# Designing a minibinder against MraZ

The target is the transcriptional regulator MraZ from Bacillota.

Target sequence: MLIGSYTHNVDAKGRIFIPAKWREDLGDTIIVTRGLMGDESRCLFAMSVESWKEYAARFSQLPITDASAQDIRRITFANACDCELDKQGRVLISSNLREFAGLENEATLIGVDNRVEIWSSKNWERKNALIAERCDKELERLARLGI

Starting binder sequence: SNEGEFKIRTVFLMEDAGKLRAHLVRKAKENPDQKPRIEKVIAVVDEQLRMLADAYENGGEPDDLDTIDRVLQLLLMIFQ

Modelled complex:
């Protein structure tokens, strides 16, 4: 189970450290592609090969006749990159994926159970603040229901 | 496009909610003393499923998907 938050520099070549705690779960080959957030937020998803196979299989639920869904599936697979973990625990993120996610000199890595999300630290700070505000209201409603 | 991403995320959340619902039904059978509380939780999950189905057909707010996802994760953690 991938959990926690880590902030690391993005080096001049576009490499990012993978937290040591996650390396056994992710393995030596990490699949990185465009994240799927459903809004204008841009992040990357990083997964073990096994988690990638499970994630990729979820797209089979989508109707072949839904052109918008098939385009997103196509882009997700076309941008997926086999990223090898180096001996220092880093992965090279391709320039097109860095550009998509707005990665500059700092990235925040978020563990989300079976994937890592890679955000520019600036974008994560903004997204996280918005999520926290909306979720607090729903948590209060659940508490009133005795849940 | 954002429309395509929204629809796919909605489908994935409906799958997650459906799995949680099945788990809660099983929990209620195994824990008769907690059954009334668990049935309230199932009603919340069913509300989320209806919202997701509507969002898939008619669109909606991306921030609402974030909220639904957070609620489902919390309920799964509480009712492991």
């Amino acid at each position: 189970m991938l959990i926690g938050s880590y902030t690391h520099n993005v080096d001049a070549k576009g490499r990012i450290f993978i937290p040591a705690k996650w390396r056994e779960d992710l393995g030596d080959t990490i699949i990185v592609t465009r994240g799927l957030m459903g809004d204008e937020s841009r992040c990357l998803f990083a997964m073990s090969v096994e988690s990638w196979k499970e994630y990729a299989a979820r797209f089979s639920q989508l109707p072949i006749t839904d052109a918008s869904a098939q385009d997103i599936r196509r882009i997700t697979f076309a941008n997926a990159c086999d990223c090898e973990l180096d001996k220092q625990g880093r992965v090279l993120i391709s320039s097109n994926l860095r550009e998509f996610a707005g990665l500059e000199n700092e990235a925040t890595l978020i563990g989300v159970d079976n994937r890592v999300e890679i955000w520019s630290s600036k974008n994560w700070e903004r997204k996280n603040a918005l999520i926290a505000e909306r979720c607090d209201k729903e948590l209060e409603r659940l508490a009133r229901l005795g849940i | 496009s954002n429309e395509g991403e929204f629809k796919i995320r909605t489908v994935f959340l409906m799958e997650d909610a459906g799995k949680l619902r099945a788990h809660l039904v099983r929990k209620a059978k195994e824990n008769p003393d907690q059954k009334p509380r668990i049935e309230k939780v199932i009603a919340v999950v069913d509300e989320q499923l209806r919202m997701l189905a509507d969002a898939y057909e008619n669109g909606g707010e991306p921030d609402d998907l974030d909220t639904i996802d957070r609620v489902l994760q919390l309920l799964l953690m509480i009712f492991q």

All structures and effects on binding described here are computed predictions, not measurements.

1. Binder V11, in helix 1, rests against target Q61. Would V11F help or hurt the interaction? Prediction: Help, and the swap is kept. The ring reaches target L62 as well as Q61, probably burying more nonpolar surface, although binder E15 loses its hydrogen bond to Q61.

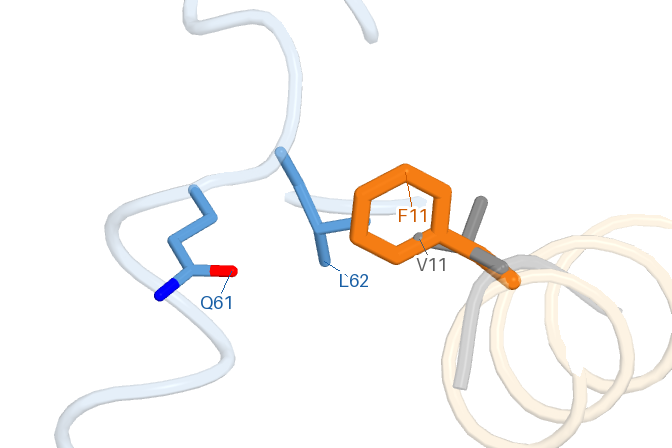
V11F beside target Q61 and L62, with the old side chain gray, the new one orange and target residues blue. The close-ups each come from a single predicted structure, whose polar contacts are dashed; the description keeps to bonds found in a majority of the models.

2. Binder K40, in helix 2, hydrogen-bonds to the backbone of target L145. Is the K40R variant a better binder than the best design so far? Prediction: No, they are on par, so K40 stays. Arginine makes the same bond, suggesting that either donor serves.

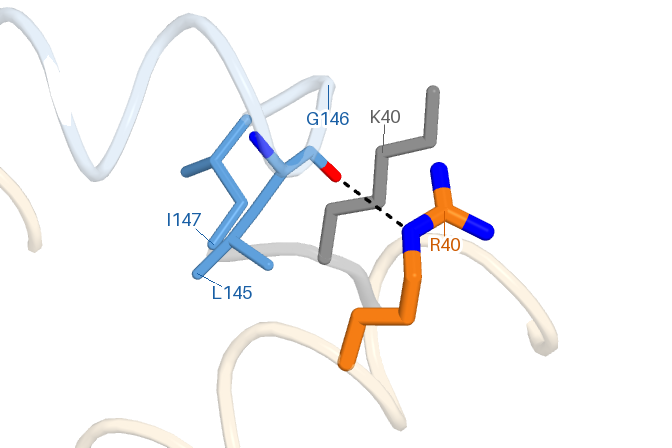
K40R beside target L145, G146 and I147.

3. Binder M77, in helix 3, touches target M1. Is M77W likely to harm binding? Prediction: No, it is likely neutral, and M77 stays. The larger tryptophan meets the same methionine and finds no additional partner.

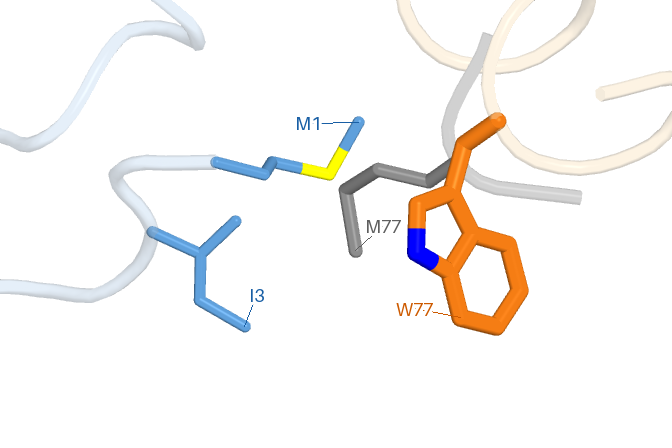
M77W beside target M1 and I3.

4. Binder S1 grazes target I72, and binder F79 touches target I147. Binder F12, in helix 1, nestles among target L36, Y55, R58 and F59, its backbone hydrogen-bonding to R58. Does S1Y/F12Q/F79W bind less or more avidly than the best design so far? Prediction: Far less avidly, and it is dropped. The binder cannot be placed reliably, so its new contacts are unknown. Losing the F12 ring is a plausible cause, but three residues change together.

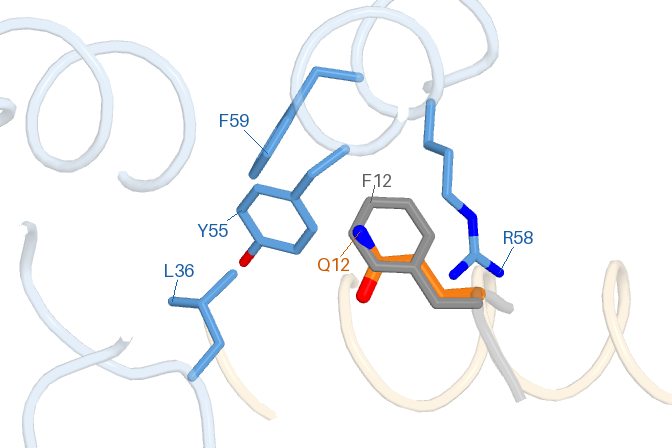
F12Q among target L36, Y55, R58 and F59.

5. In helix 2, binder K40 bonds to target L145 and binder V41 touches target I147. In helix 3, binder R70 hydrogen-bonds to target N128 and lies against I131 and C135. Would you expect K40R/V41A/R70I to destabilize the complex? Prediction: No, it is likely much more stable, and all three swaps are kept. R40 bonds to the backbone of target L145 and G146, A41 still touches I147, and I70 lies along target I131, R134, C135 and E138. Binder R37 gains a hydrogen bond to the I147 backbone, and binder K7 a salt bridge to target D66. A closer fit at the target's tail and nonpolar packing on its helix may both contribute.

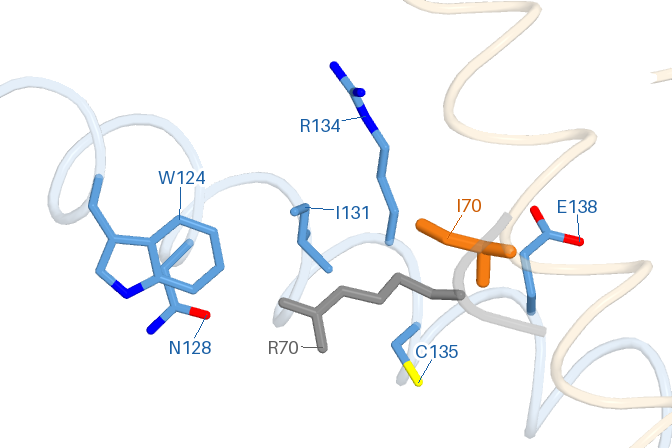
R70I beside target N128, I131, R134, C135 and E138.

6. Binder E15 forms a salt bridge with target R58, and binder V71 contacts target E138. Is E15Q/V71I at least as good as the best design so far? Prediction: Yes, it matches that design without replacing it. Q15 hydrogen-bonds to target R58 and Q61, perhaps offsetting the lost bridge, while I71 keeps the E138 contact.

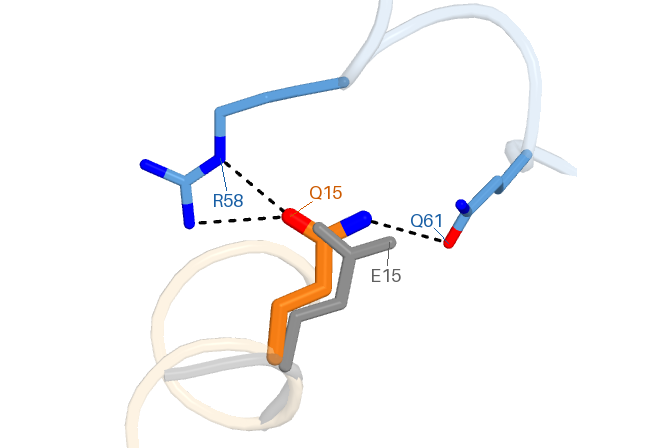
E15Q beside target R58 and Q61.

7. Binder A41 sits against I147, the target's last residue. Would A41D help or hurt the interaction? Prediction: Hurt badly, so A41 stays. Aspartate hardly meets I147, and binder R37 and R40 lose their bonds to the backbone of target I147 and L145, respectively. A charge beside this nonpolar side chain probably displaces the tail.

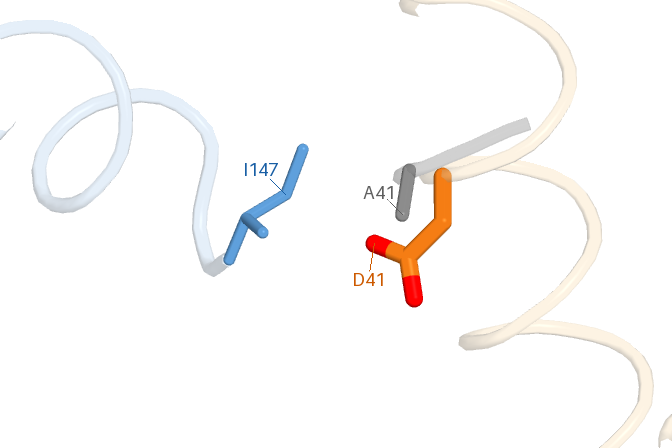
A41D beside target I147.

8. In helix 3, binder P62 touches target G38 and D39, while binder I70 contacts target I131, R134, C135 and E138. Is P62N/I70V a better binder than the best design so far? Prediction: Yes, and both swaps carry forward. N62 hydrogen-bonds to D39, V70 gives up only I131, and binder T67 gains a hydrogen bond to R134. The new polar contacts may explain the gain, though neither swap is tested alone.

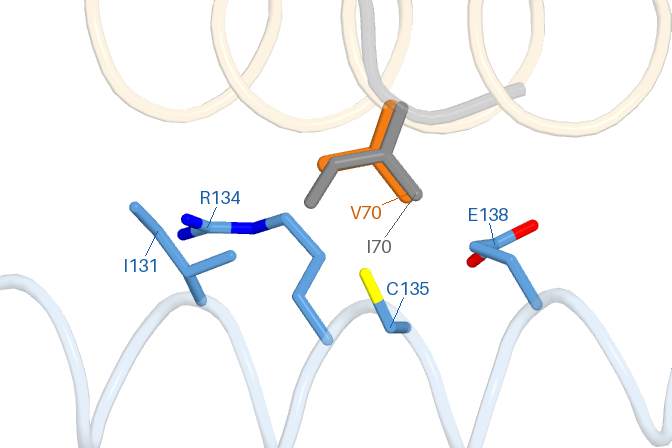
I70V beside target I131, R134, C135 and E138.

9. Binder F12 occupies the patch around target Y55 and F59, and binder V70 meets target R134, C135 and E138. Is F12E/V70D likely to harm binding? Prediction: Yes, severely, and the pair is discarded. D70 forms a salt bridge with R134, but E12 only skims target Y55 and R58, and binder D16 loses its bridge to R58. One new ion pair probably cannot repay the lost nonpolar packing.

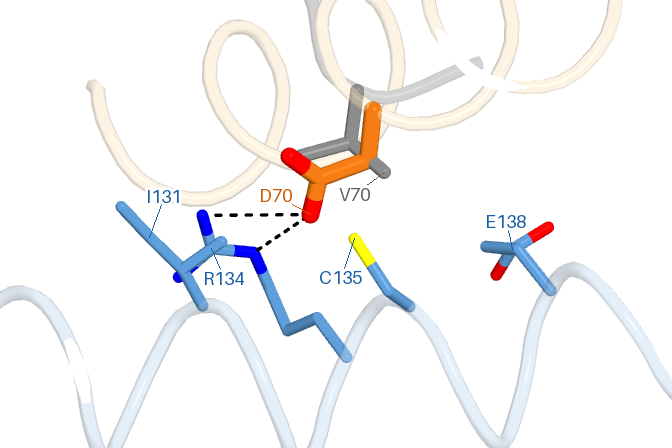
V70D beside target I131, R134, C135 and E138.

10. Binder F11 lies on target Q61 and L62, while binder Y56 brushes target P63 and D66. Does F11P/Y56F bind less or more avidly than the best design so far? Prediction: Less avidly, so neither swap is kept. P11 scarcely reaches L62, and F56 has no lasting target contact. Proline removes the aromatic ring and may also distort helix 1, though its share of the loss is uncertain.

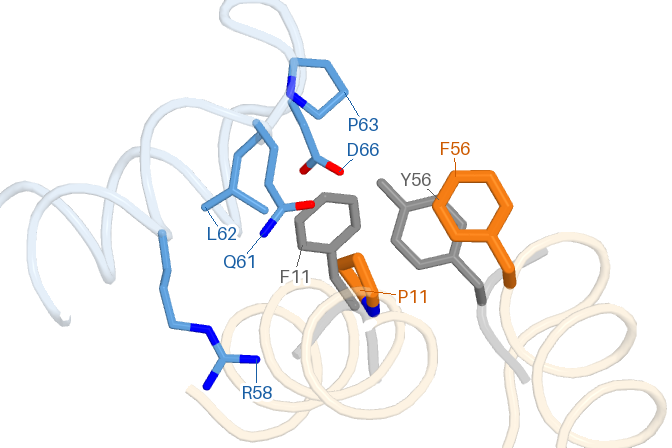
F11P/Y56F near target Q61, L62, P63 and D66.

11. Binder E5 contacts target L36, G38 and I72, binder D16 pairs with target R58, and binder N62 bonds to target D39. Would you expect E5A/D16L/N62L to destabilize the complex? Prediction: Yes, greatly, and the variant is set aside. A5 and L62 only graze the target, and L16 finds no steady partner. Giving up packing, a salt bridge and a hydrogen bond together probably accounts for the drop.

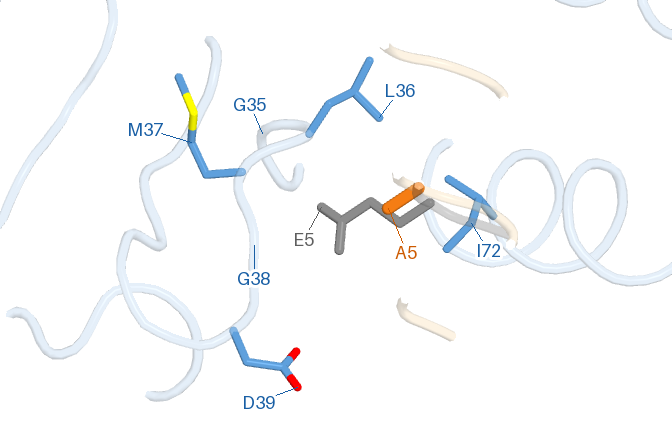
E5A near target L36, G38 and I72.

12. Binder F12 lies among target L36, Y55, R58 and F59. Is F12E alone at least as good as the best design so far? Prediction: No, it falls far short, and F12 stays. Glutamate makes only glancing contact with L36, Y55 and R58. This swap is damaging even without V70D, likely because a carboxylate cannot replace a ring against a largely nonpolar patch.

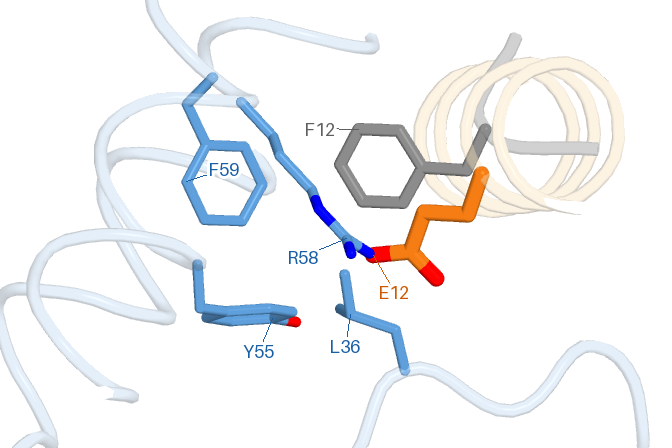
F12E among target L36, Y55, R58 and F59.

13. Binder I8, in helix 1, touches target F59, L62, A69 and I72. Would I8V help or hurt the interaction? Prediction: Neither, really, so I8 stays. Valine trades F59 for target L36, apparently preserving enough nonpolar contact.

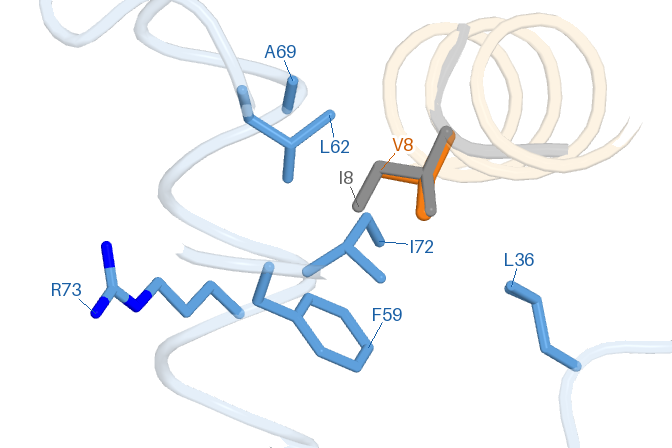
I8V among target L36, F59, L62, A69 and I72.

14. Binder K7 forms a salt bridge with target D66, and binder I8 meets target F59, L62, A69 and I72. Is K7R/I8W a better binder than the best design so far? Prediction: No, they are on par, and neither swap is kept. R7 retains the bridge and touches L62, while W8 adds target L36 and a hydrogen bond to the A69 backbone. Losses elsewhere, including the bond from binder N62 to target D39, may cancel these gains.

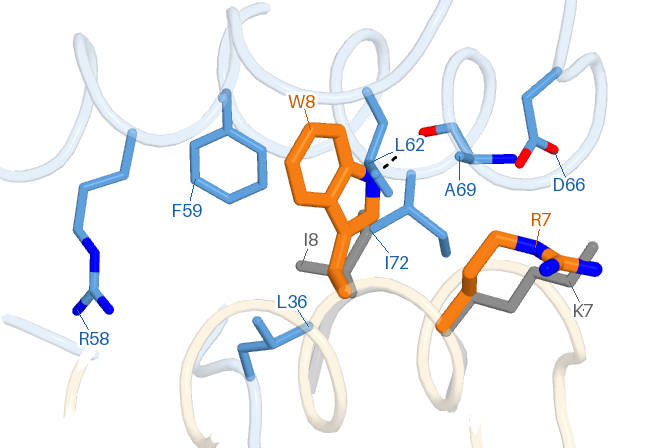
K7R/I8W near target L36, F59, L62, D66, A69 and I72.

15. Binder E47, in helix 2, forms a salt bridge with target R141. Is E47V likely to harm binding? Prediction: No, it is likely neutral, and E47 stays. Valine makes no persistent target contact, so the bridge seems to contribute little, as is common when water competes for the charges.

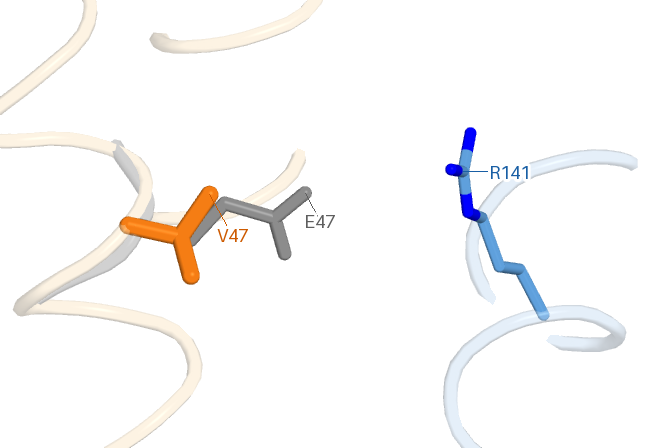
E47V beside target R141.

16. Binder F12 presses against target L36, Y55, R58 and F59. Does F12D bind less or more avidly than the best design so far? Prediction: Far less avidly, and it is rejected. Aspartate gains a salt bridge with R58 but loses the ring's packing, suggesting that covering this patch matters more than matching its charge.

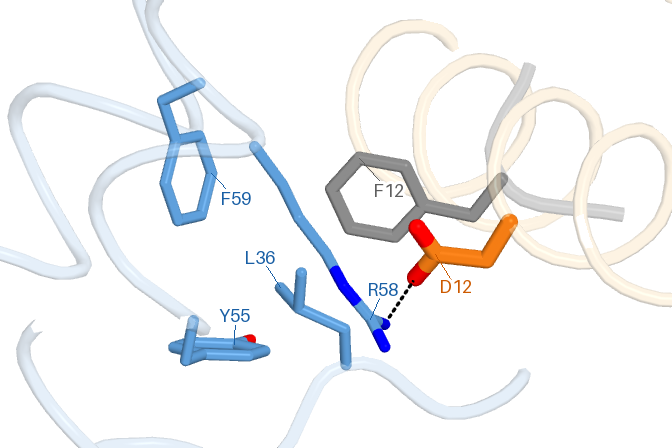
F12D among target L36, Y55, R58 and F59.

17. Binder N62 bonds to target D39, and binder V70 rests on target R134, C135 and E138. Would you expect N62E/V70M to destabilize the complex? Prediction: No, stability likely stays about the same, and the pair is not adopted. E62 loses the hydrogen bond while M70 adds target I131, so the effects may balance, or both may be small.

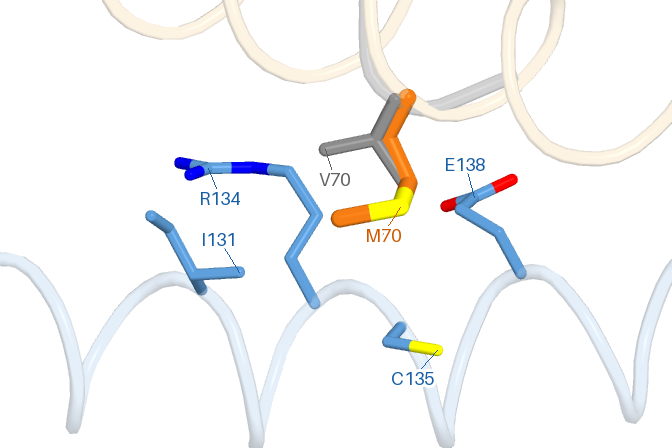
V70M beside target I131, R134, C135 and E138.

18. Binder I8 touches target F59, L62, A69 and I72; binder R9 lies along target L36, M37 and G38; and binder V44 meets target L142. Is I8F/R9W/V44F at least as good as the best design so far? Prediction: No, it falls far short and is dropped. F8 trades A69 for L36 and F44 adds target R141, L145 and I147, but W9 retains only G38, and binder E5 loses L36 and G38. Three bulky rings may shift the binder on that target loop, though no single swap can be blamed.

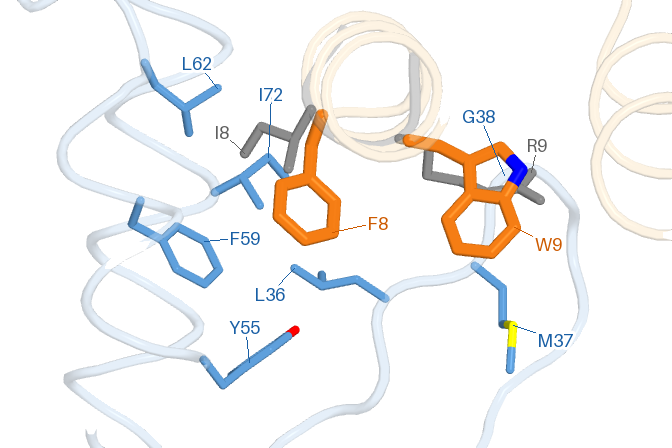
I8F/R9W near target L36, M37, G38, F59, L62 and I72.

The best design overall is variant 8, which differs from the start by V11F/K40R/V41A/P62N/R70V. It is predicted to bind far better than the starting design, with a confidently modeled interface.

Final sequence: SNEGEFKIRTFFLMEDAGKLRAHLVRKAKENPDQKPRIERAIAVVDEQLRMLADAYENGGENDDLDTIDVVLQLLLMIFQ

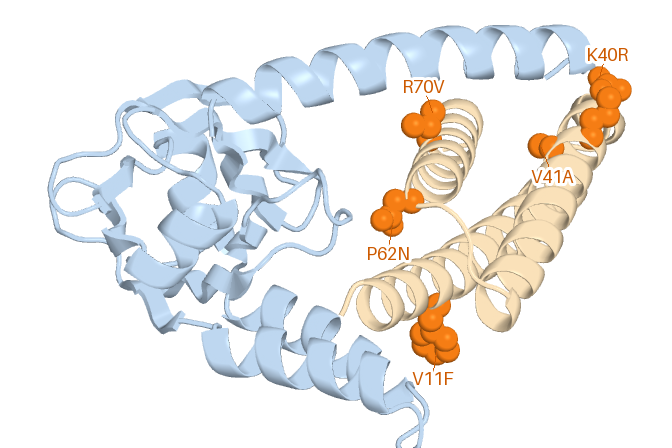
The final complex, with the target pale blue, the binder pale orange and side chains that differ from the start as orange spheres.

In binder helix 1, the predictions favor aromatic rings at position 12, against target L36, Y55, R58 and F59, and at 11, against target Q61 and L62. Binder position 8 accepts nonpolar side chains of different sizes. In helix 2, they favor a small nonpolar residue at 41, with donors at 37 and 40 holding the backbone of the target's tail. In helix 3, they favor a nonpolar residue at 70, near target C135, together with asparagine at 62, facing target D39. The salt bridge from binder E47 appears dispensable.

The predictions argue against acidic residues at binder positions 12 and 41. With less certainty, because the swaps come in groups, they also argue against proline at 11, stripping the polar side chains from 5, 16 and 62, and placing rings at 8, 9 and 44 at once.